# Editing a minibinder against a mycobacterial quinol monooxygenase

The target is a quinol monooxygenase from Mycobacteriaceae: MGVTVVLELKIKPESVAAARDIFRRALADTRAFPGNLGTDVLVDETDEDHWLIYELWESVAHDEAYRAFRAGEGKLTEVPALLTAPPVKTRYTTSDV

The starting design is a 63-residue minibinder: VSASSSSRSKTRRGYRRVKRILRRRAKENGVPKEFLASMFAMLDNYEDYDEAIEDFDEYLALV

Modelled complex:
């Protein structure tokens, strides 16, 4: 049973164009990572600086392996400078409701 | 019994120390001041300020 990860990001206003470029490259790797079932970037219609990265993973273990990759060999050194707040990560299971 | 060095994590001195460490790390990593200010606003939510330092490092690698 898969899990959904939502990353809420607040992008520095003058960096939105750079963020799109950096994340396009980074998320290509995310989508190719073992267990990724899809990843979308959702942009707040009223605030182009406010993003959600919506990720589907096969399991908690796949999500954790991906995060370990980003903590090490896959570290995105350009990303912290783009943000005006710490990212908020929340992981969900799917309800049968 | 008197407090140990580990119990200082939620003291006024510990708060100033952790903010100093976070400022230094933010400067080293090019973290905008708004990001740092958001982190400072979250410090009251921690029972142990050393955990805030660990979370800061994790936030830099999260995406």
């Amino acid at each position: 049973m898969g899990v959904t990860v939502v990353l809420e990001l607040k992008i520095k206003p003058e960096s939105v164009a750079a963020a799109r470029d950096i994340f396009r490259r980074a998320l290509a790797d995310t989508r190719a990572f073992p267990g990724n079932l899809g990843t979308d970037v959702l942009v707040d219609e009223t605030d182009e600086d406010h993003w959600l990265i919506y990720e589907l993973w096969e399991s908690v273990a796949h999500d954790e392996a991906y995060r370990a990759f980003r903590a090490g060999e896959g570290k995105l050194t350009e990303v912290p400078a783009l943000l005006t707040a710490p990212p908020v990560k929340t992981r969900y299971t799917t309800s049968d409701v | 019994v008197s407090a140990s060095s580990s119990s200082r994590s939620k003291t006024r001195r510990g708060y100033r120390r952790v903010k100093r460490i976070l400022r230094r790390r933010a400067k080293e990593n090019g973290v905008p001041k708004e990001f740092l200010a958001s982190m400072f606003a979250m410090l009251d939510n921690y029972e142990d300020y050393d955990e805030a330092i660990e979370d800061f490092d994790e936030y830099l690698a999260l995406v």

The site centers on the target stretch from Lys75 to Lys89, where a short helix (Val79 to Ala81) leads into a loop (Leu83 to Pro87). Prolines, alanines and leucines make much of this surface nonpolar, while charged target residues such as Lys12, Glu14 and Arg67 also belong to the site.

Every structure here is a prediction, and every verdict on binding is computed from those structures, not measured. Each candidate is compared with the baseline, the best design so far. The first baseline is the starting design, which cannot be placed reliably on the target.

## 1. What does changing Tyr59 to Phe do?

This edit removes a hydroxyl from the binder's fourth helix, where Tyr59 has no established contacts. The candidate ranks about the same, so the baseline stays. Its position on the target remains uncertain.

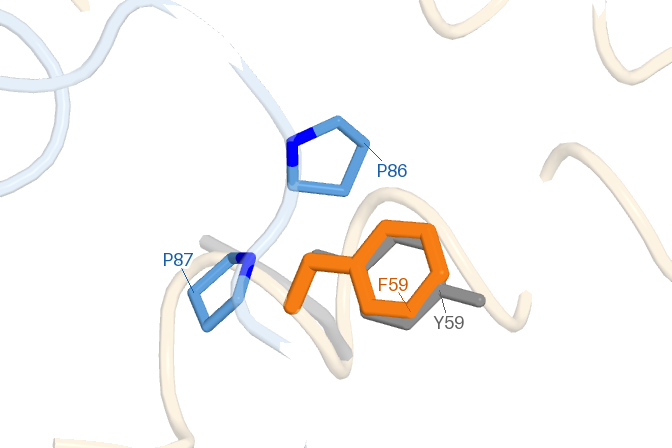
Binder Tyr59 to Phe, with the old side chain in gray, the new one in orange, and target Pro86 and Pro87 in blue. The close-ups each come from a single predicted structure, whose polar contacts are dashed; the text follows the consensus of the predictions, so the two can differ.

## 2. How does Phe35 to Ile fare?

Phe35, in the binder's third helix, has no assigned partner and here trades its ring for a branched side chain. Computed binding goes down. Isoleucine is less comfortable in helices, but without a reliable complex that explanation is only a guess.

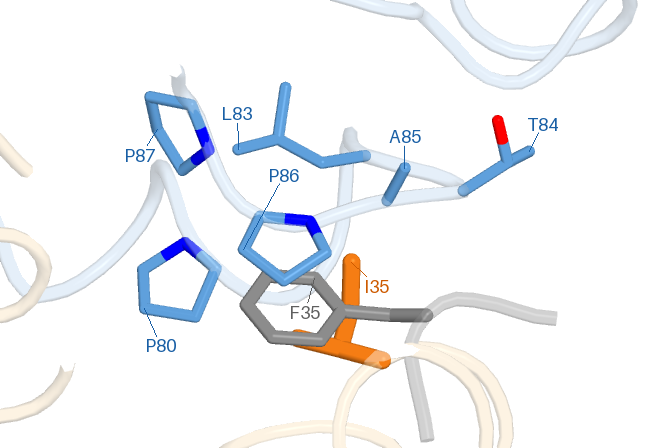
Binder Phe35 to Ile, beside target Pro80 and Leu83 through Pro87.

## 3. What follows from Glu34 to Lys?

The edit reverses the charge of binder Glu34, also in the third helix and without known contacts. The result is a poorer predicted binder. No dependable binding mode emerges to show why.

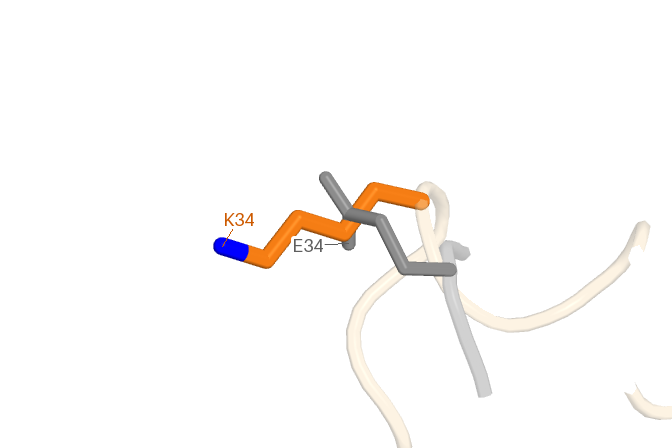
Binder Glu34 to Lys, with the old binder superimposed on the new pose.

## 4. Does Phe35 to Leu make a difference?

Leucine keeps binder position 35 hydrophobic, though what the original ring touches is unknown. This candidate ranks lower, and its placement is still unresolved. Leucine suits helices well, so the missing ring is a likelier common cause for this result and isoleucine's.

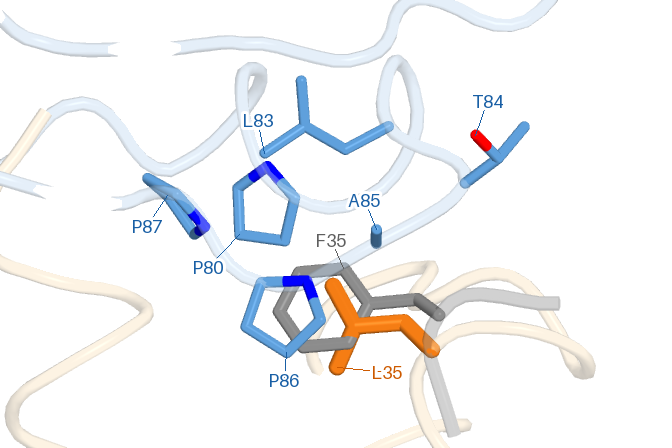
Binder Phe35 to Leu, with target Pro80 and the Leu83 to Pro87 loop.

## 5. What about Glu34 to Phe?

An uncharged aromatic ring replaces the binder's glutamate, which still has no defined partner. Predicted binding weakens. Extra hydrophobic surface here does not settle the binder onto the target.

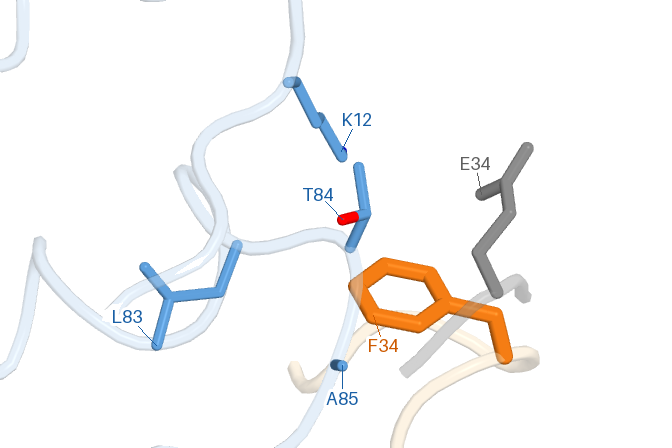
Binder Glu34 to Phe, near target Lys12, Leu83, Thr84 and Ala85.

## 6. Where does Glu34 to Arg rank?

The same binder glutamate gives way to a long, positively charged side chain. The candidate ranks below the baseline. Once more, there are no trustworthy contacts to interpret.

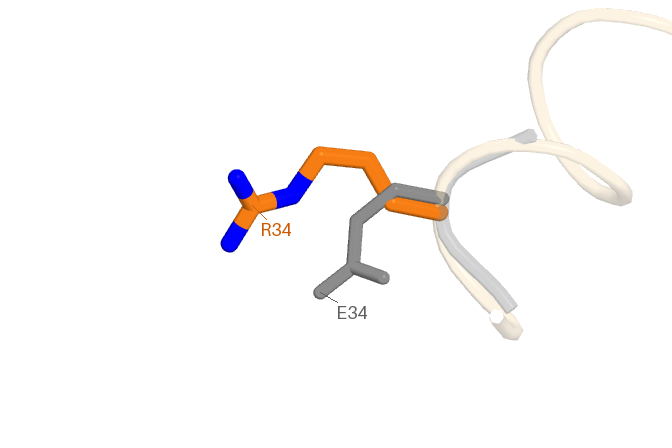
Binder Glu34 to Arg, with the old binder overlaid on the new pose.

## 7. What comes of Phe35 to His?

Histidine offers a smaller, more polar ring than binder Phe35, whose contacts remain undefined. It makes a poorer predicted binder, again with no clear placement. Together, the edits at this position suggest a preference for a ring that is both large and nonpolar.

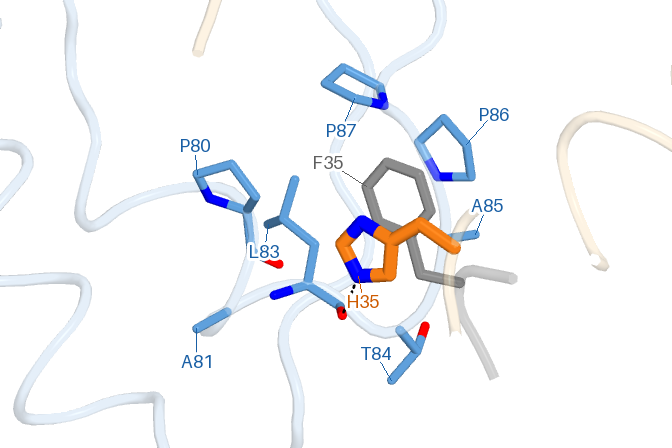
Binder Phe35 to His, with target Pro80, Ala81 and Leu83 through Pro87.

## 8. How does the design respond to Ser38 to Tyr?

Binder Ser38, with no established contacts, lies about one helical turn beyond Phe35. With tyrosine there, computed binding goes up, and this candidate becomes the baseline.

The binder now takes a credible position, with Tyr38 resting against target Ala85 and Pro86. Aromatic rings often pack well against proline, and tyrosine probably supplies a contact surface that serine is too small to offer.

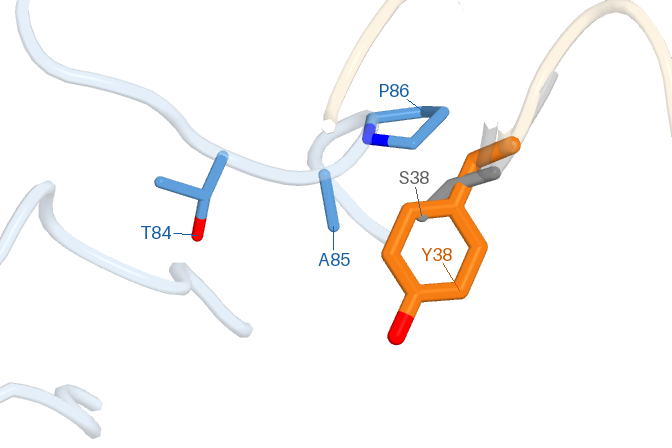
Binder Ser38 to Tyr, beside target Thr84, Ala85 and Pro86.

## 9. What does Tyr59 to Phe do on this baseline?

Binder Tyr59 now lies against target Pro86 and Pro87. Removing its hydroxyl leaves predicted binding essentially unchanged, and the edit is not kept. Phenylalanine touches the same prolines, while binder Val63 adds a contact with target Leu9. The hydroxyl appears to contribute little.

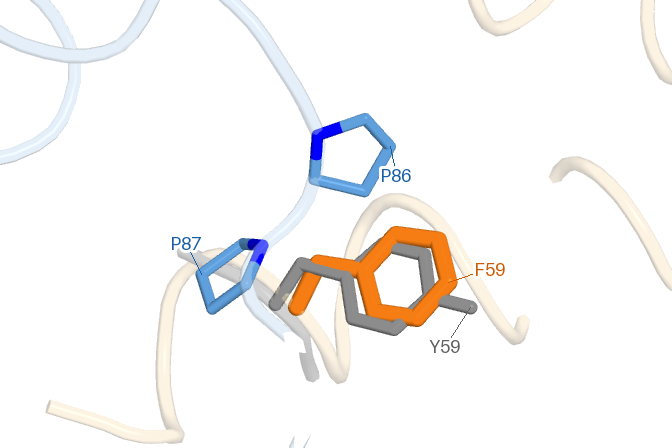
Binder Tyr59 to Phe, next to target Pro86 and Pro87.

## 10. What happens with Tyr59 to Ala?

This edit removes the whole binder ring that meets target Pro86 and Pro87. The modelled interface improves, and Ala59 joins Tyr38 in the baseline.

Alanine still touches target Pro86, and the binder's tail rearranges. The backbone of binder Leu60 gains a hydrogen bond to target Lys75. Binder Val63 leaves target Phe23 and Tyr66 and forms a backbone-to-backbone hydrogen bond with target Leu76. A bulky ring, whether tyrosine or phenylalanine, may keep the tail from settling this way.

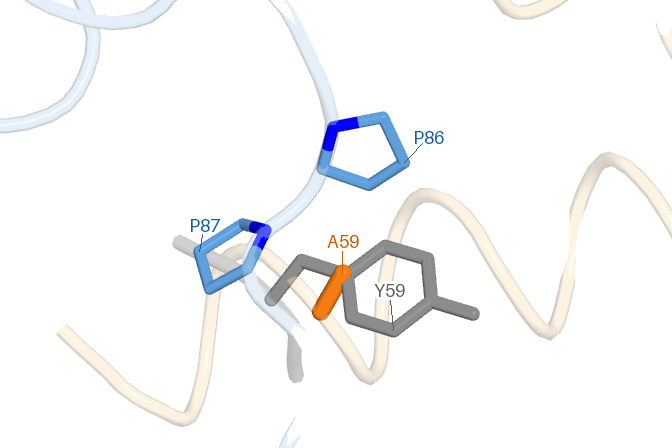
Binder Tyr59 to Ala, with target Pro86 and Pro87.

## 11. How does Glu34 to Tyr fare?

Binder Glu34, which touches target Thr84 in the baseline, is exchanged for an aromatic residue. The candidate ranks far lower and is dropped. The binder loses its reliable placement altogether, a larger effect than that single contact explains.

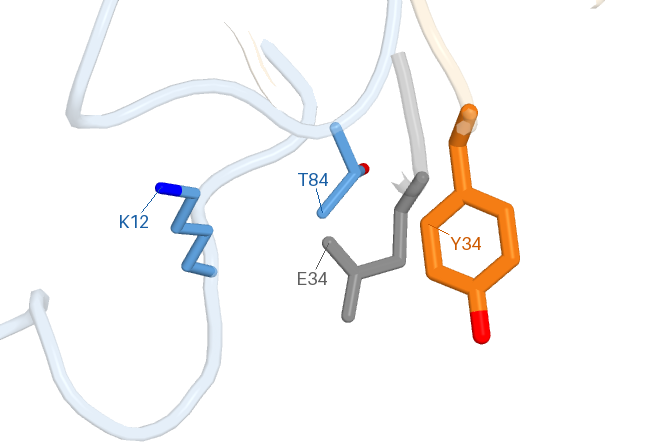
Binder Glu34 to Tyr, near target Lys12 and Thr84.

## 12. What is the effect of Tyr38 to Trp?

The edit enlarges the binder ring that covers target Ala85 and Pro86. It is predicted to destabilize the complex, so tyrosine stays.

Tryptophan reaches the same two residues, and the backbone of binder Leu62 gains a hydrogen bond to target Arg67. However, the tail's bonds to target Lys75 and Leu76 disappear. The larger ring may shift the binder enough to break them.

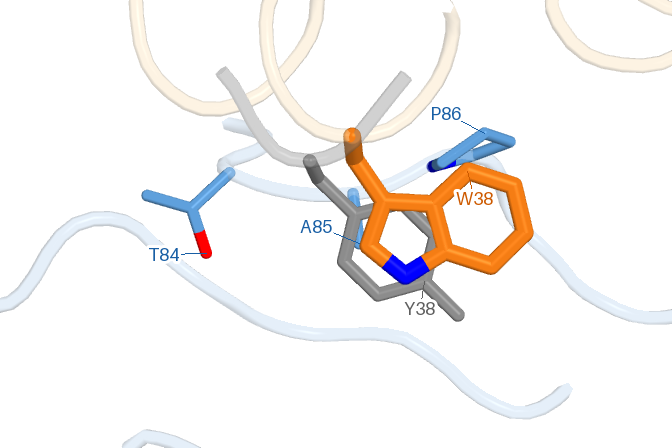
Binder Tyr38 to Trp, beside target Thr84, Ala85 and Pro86.

## 13. What does Glu34 to Arg do on this baseline?

Arginine now replaces a binder glutamate that rests against target Thr84. Computed binding falls sharply, and no convincing complex remains.

Repulsion from nearby target Lys12 could contribute, but uncharged replacements also rank lower. Every edit tried here removes a negative charge, which may matter to the binder's own helix or to its approach to the target.

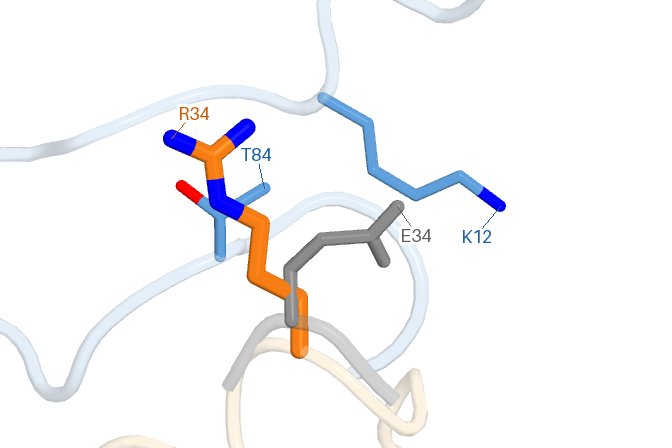
Binder Glu34 to Arg, with target Lys12 and Thr84.

## 14. Where does Met39 to Lys rank?

Met39, in the binder's third helix, contacts target Pro86. The lysine candidate is a much poorer predicted binder, and its position on the target becomes uncertain. Both side chains are long and flexible, so the likely problem is placing a charge against a nonpolar proline.

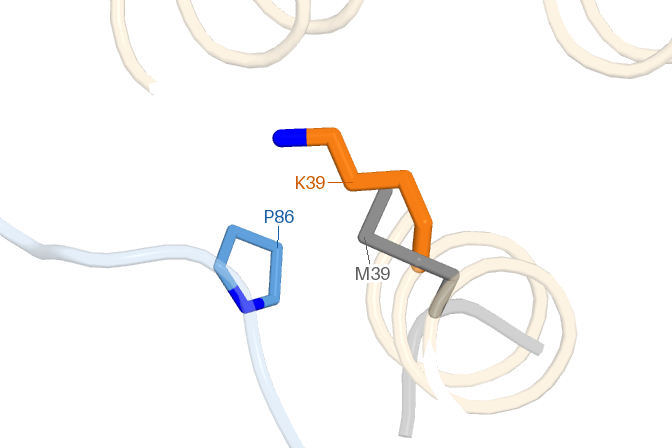
Binder Met39 to Lys, next to target Pro86.

## 15. Does Leu62 to Met change the picture?

Leu62, in the binder's fourth helix, touches target Leu7, Pro87 and Lys89. With methionine, the modelled interface deteriorates badly, and leucine is retained.

Met62 keeps the contacts with target Pro87 and Lys89 and gains a backbone hydrogen bond to Arg67, but loses Leu7. Binder Val63 returns to target Phe23 and Tyr66, and the bonds to target Lys75 and Leu76 vanish. Leucine's branched shape probably helps hold the tail in place.

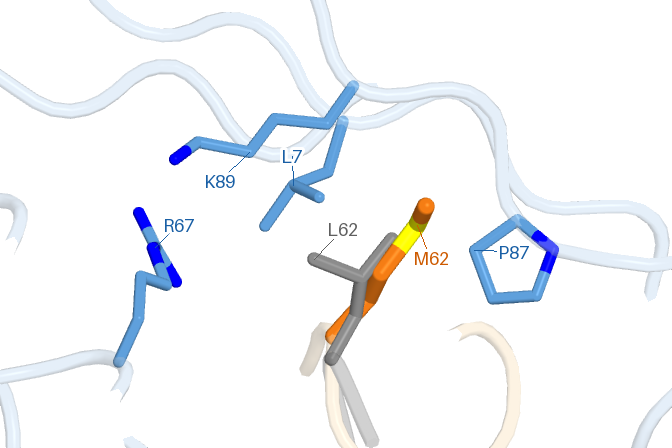
Binder Leu62 to Met, among target Leu7, Arg67, Pro87 and Lys89.

## 16. What follows from Pro32 to Ser?

Pro32 sits in the loop before the binder's third helix, touching target Lys12, Ala81 and Leu83. Serine is predicted to stabilize the complex greatly and is carried into the baseline.

Ser32 still touches target Ala81, forms a backbone-to-backbone hydrogen bond with Pro80, and hydrogen-bonds to the backbone of Leu83. Binder Gly30 also pairs its backbone with that of target Ala81. Nearby, binder Glu34 meets target Lys12 while approaching the like-charged Glu14, and binder Phe35 loses touch with target Thr84.

Proline has no backbone NH to donate. Serine provides one, along with a hydroxyl and more flexibility, which plausibly lets the loop engage the target's exposed backbone.

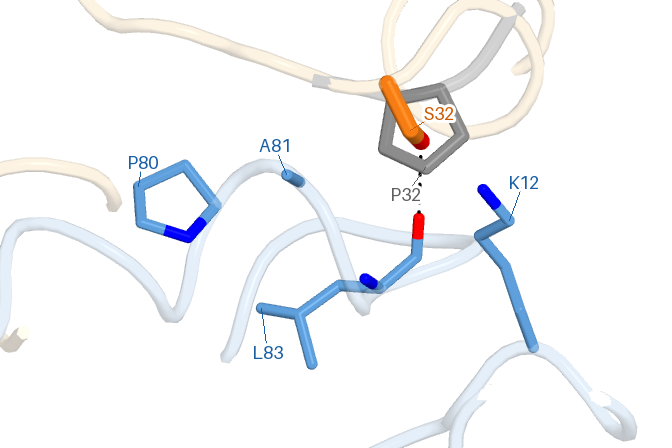
Binder Pro32 to Ser, with target Lys12, Pro80, Ala81 and Leu83.

## 17. What comes of Leu60 to Ser?

Leu60, in the binder's fourth helix, leans on target Pro80 while its backbone hydrogen-bonds to target Lys75. The serine candidate ranks far lower, leaving the baseline unchanged.

Ser60 only grazes target Pro80. The bonds to target Lys75 and Leu76 are lost, as are the contacts of binder Glu34 with target Lys12 and binder Ala59 with target Pro87. Binder Val31 and Val63 pick up target Pro80 and Phe23, respectively. Leucine's packing seems to support the tail's hydrogen bonds.

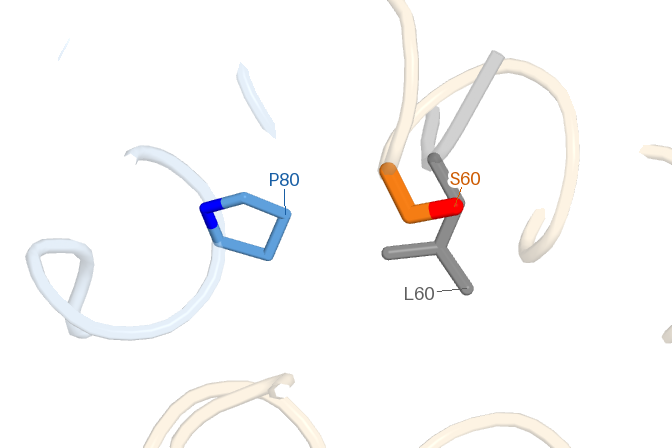
Binder Leu60 to Ser, beside target Pro80.

## The resulting design

The best design is candidate 16, which combines Ser38 to Tyr, Tyr59 to Ala and Pro32 to Ser. It is a far better predicted binder than the start, with a confidently modelled interface.

Its sequence is: VSASSSSRSKTRRGYRRVKRILRRRAKENGVSKEFLAYMFAMLDNYEDYDEAIEDFDEALALV

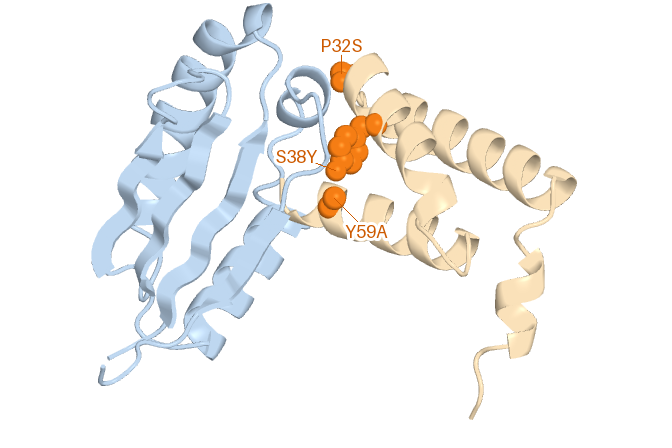
The whole final complex, with the target in pale blue, the binder in pale orange, and side chains that differ from the start as orange spheres.

## What this target wants from a binder

The predictions favor nonpolar packing over the target's Leu83 to Pro87 loop. Binder Phe35, Tyr38, Met39 and Ala59 all meet target Pro86. Size matters: position 38 does better with tyrosine than with serine or tryptophan, and position 59 does better with alanine than with either ring tried.

Around that patch, they favor hydrogen bonds involving the backbone. Binder Gly30 and Ser32 engage target Pro80, Ala81 and Leu83, with serine much preferred to proline at position 32. The binder's tail bonds to target Lys75 and Leu76, apparently steadied by leucines at positions 60 and 62.

In the binder, the predictions argue against a positive charge at 39, a small polar residue at 60 and methionine at 62. They also favor keeping Phe35, although its alternatives were tested only before the binder had a reliable placement, and keeping Glu34, which outranks every basic or aromatic replacement tried for reasons the contacts leave open.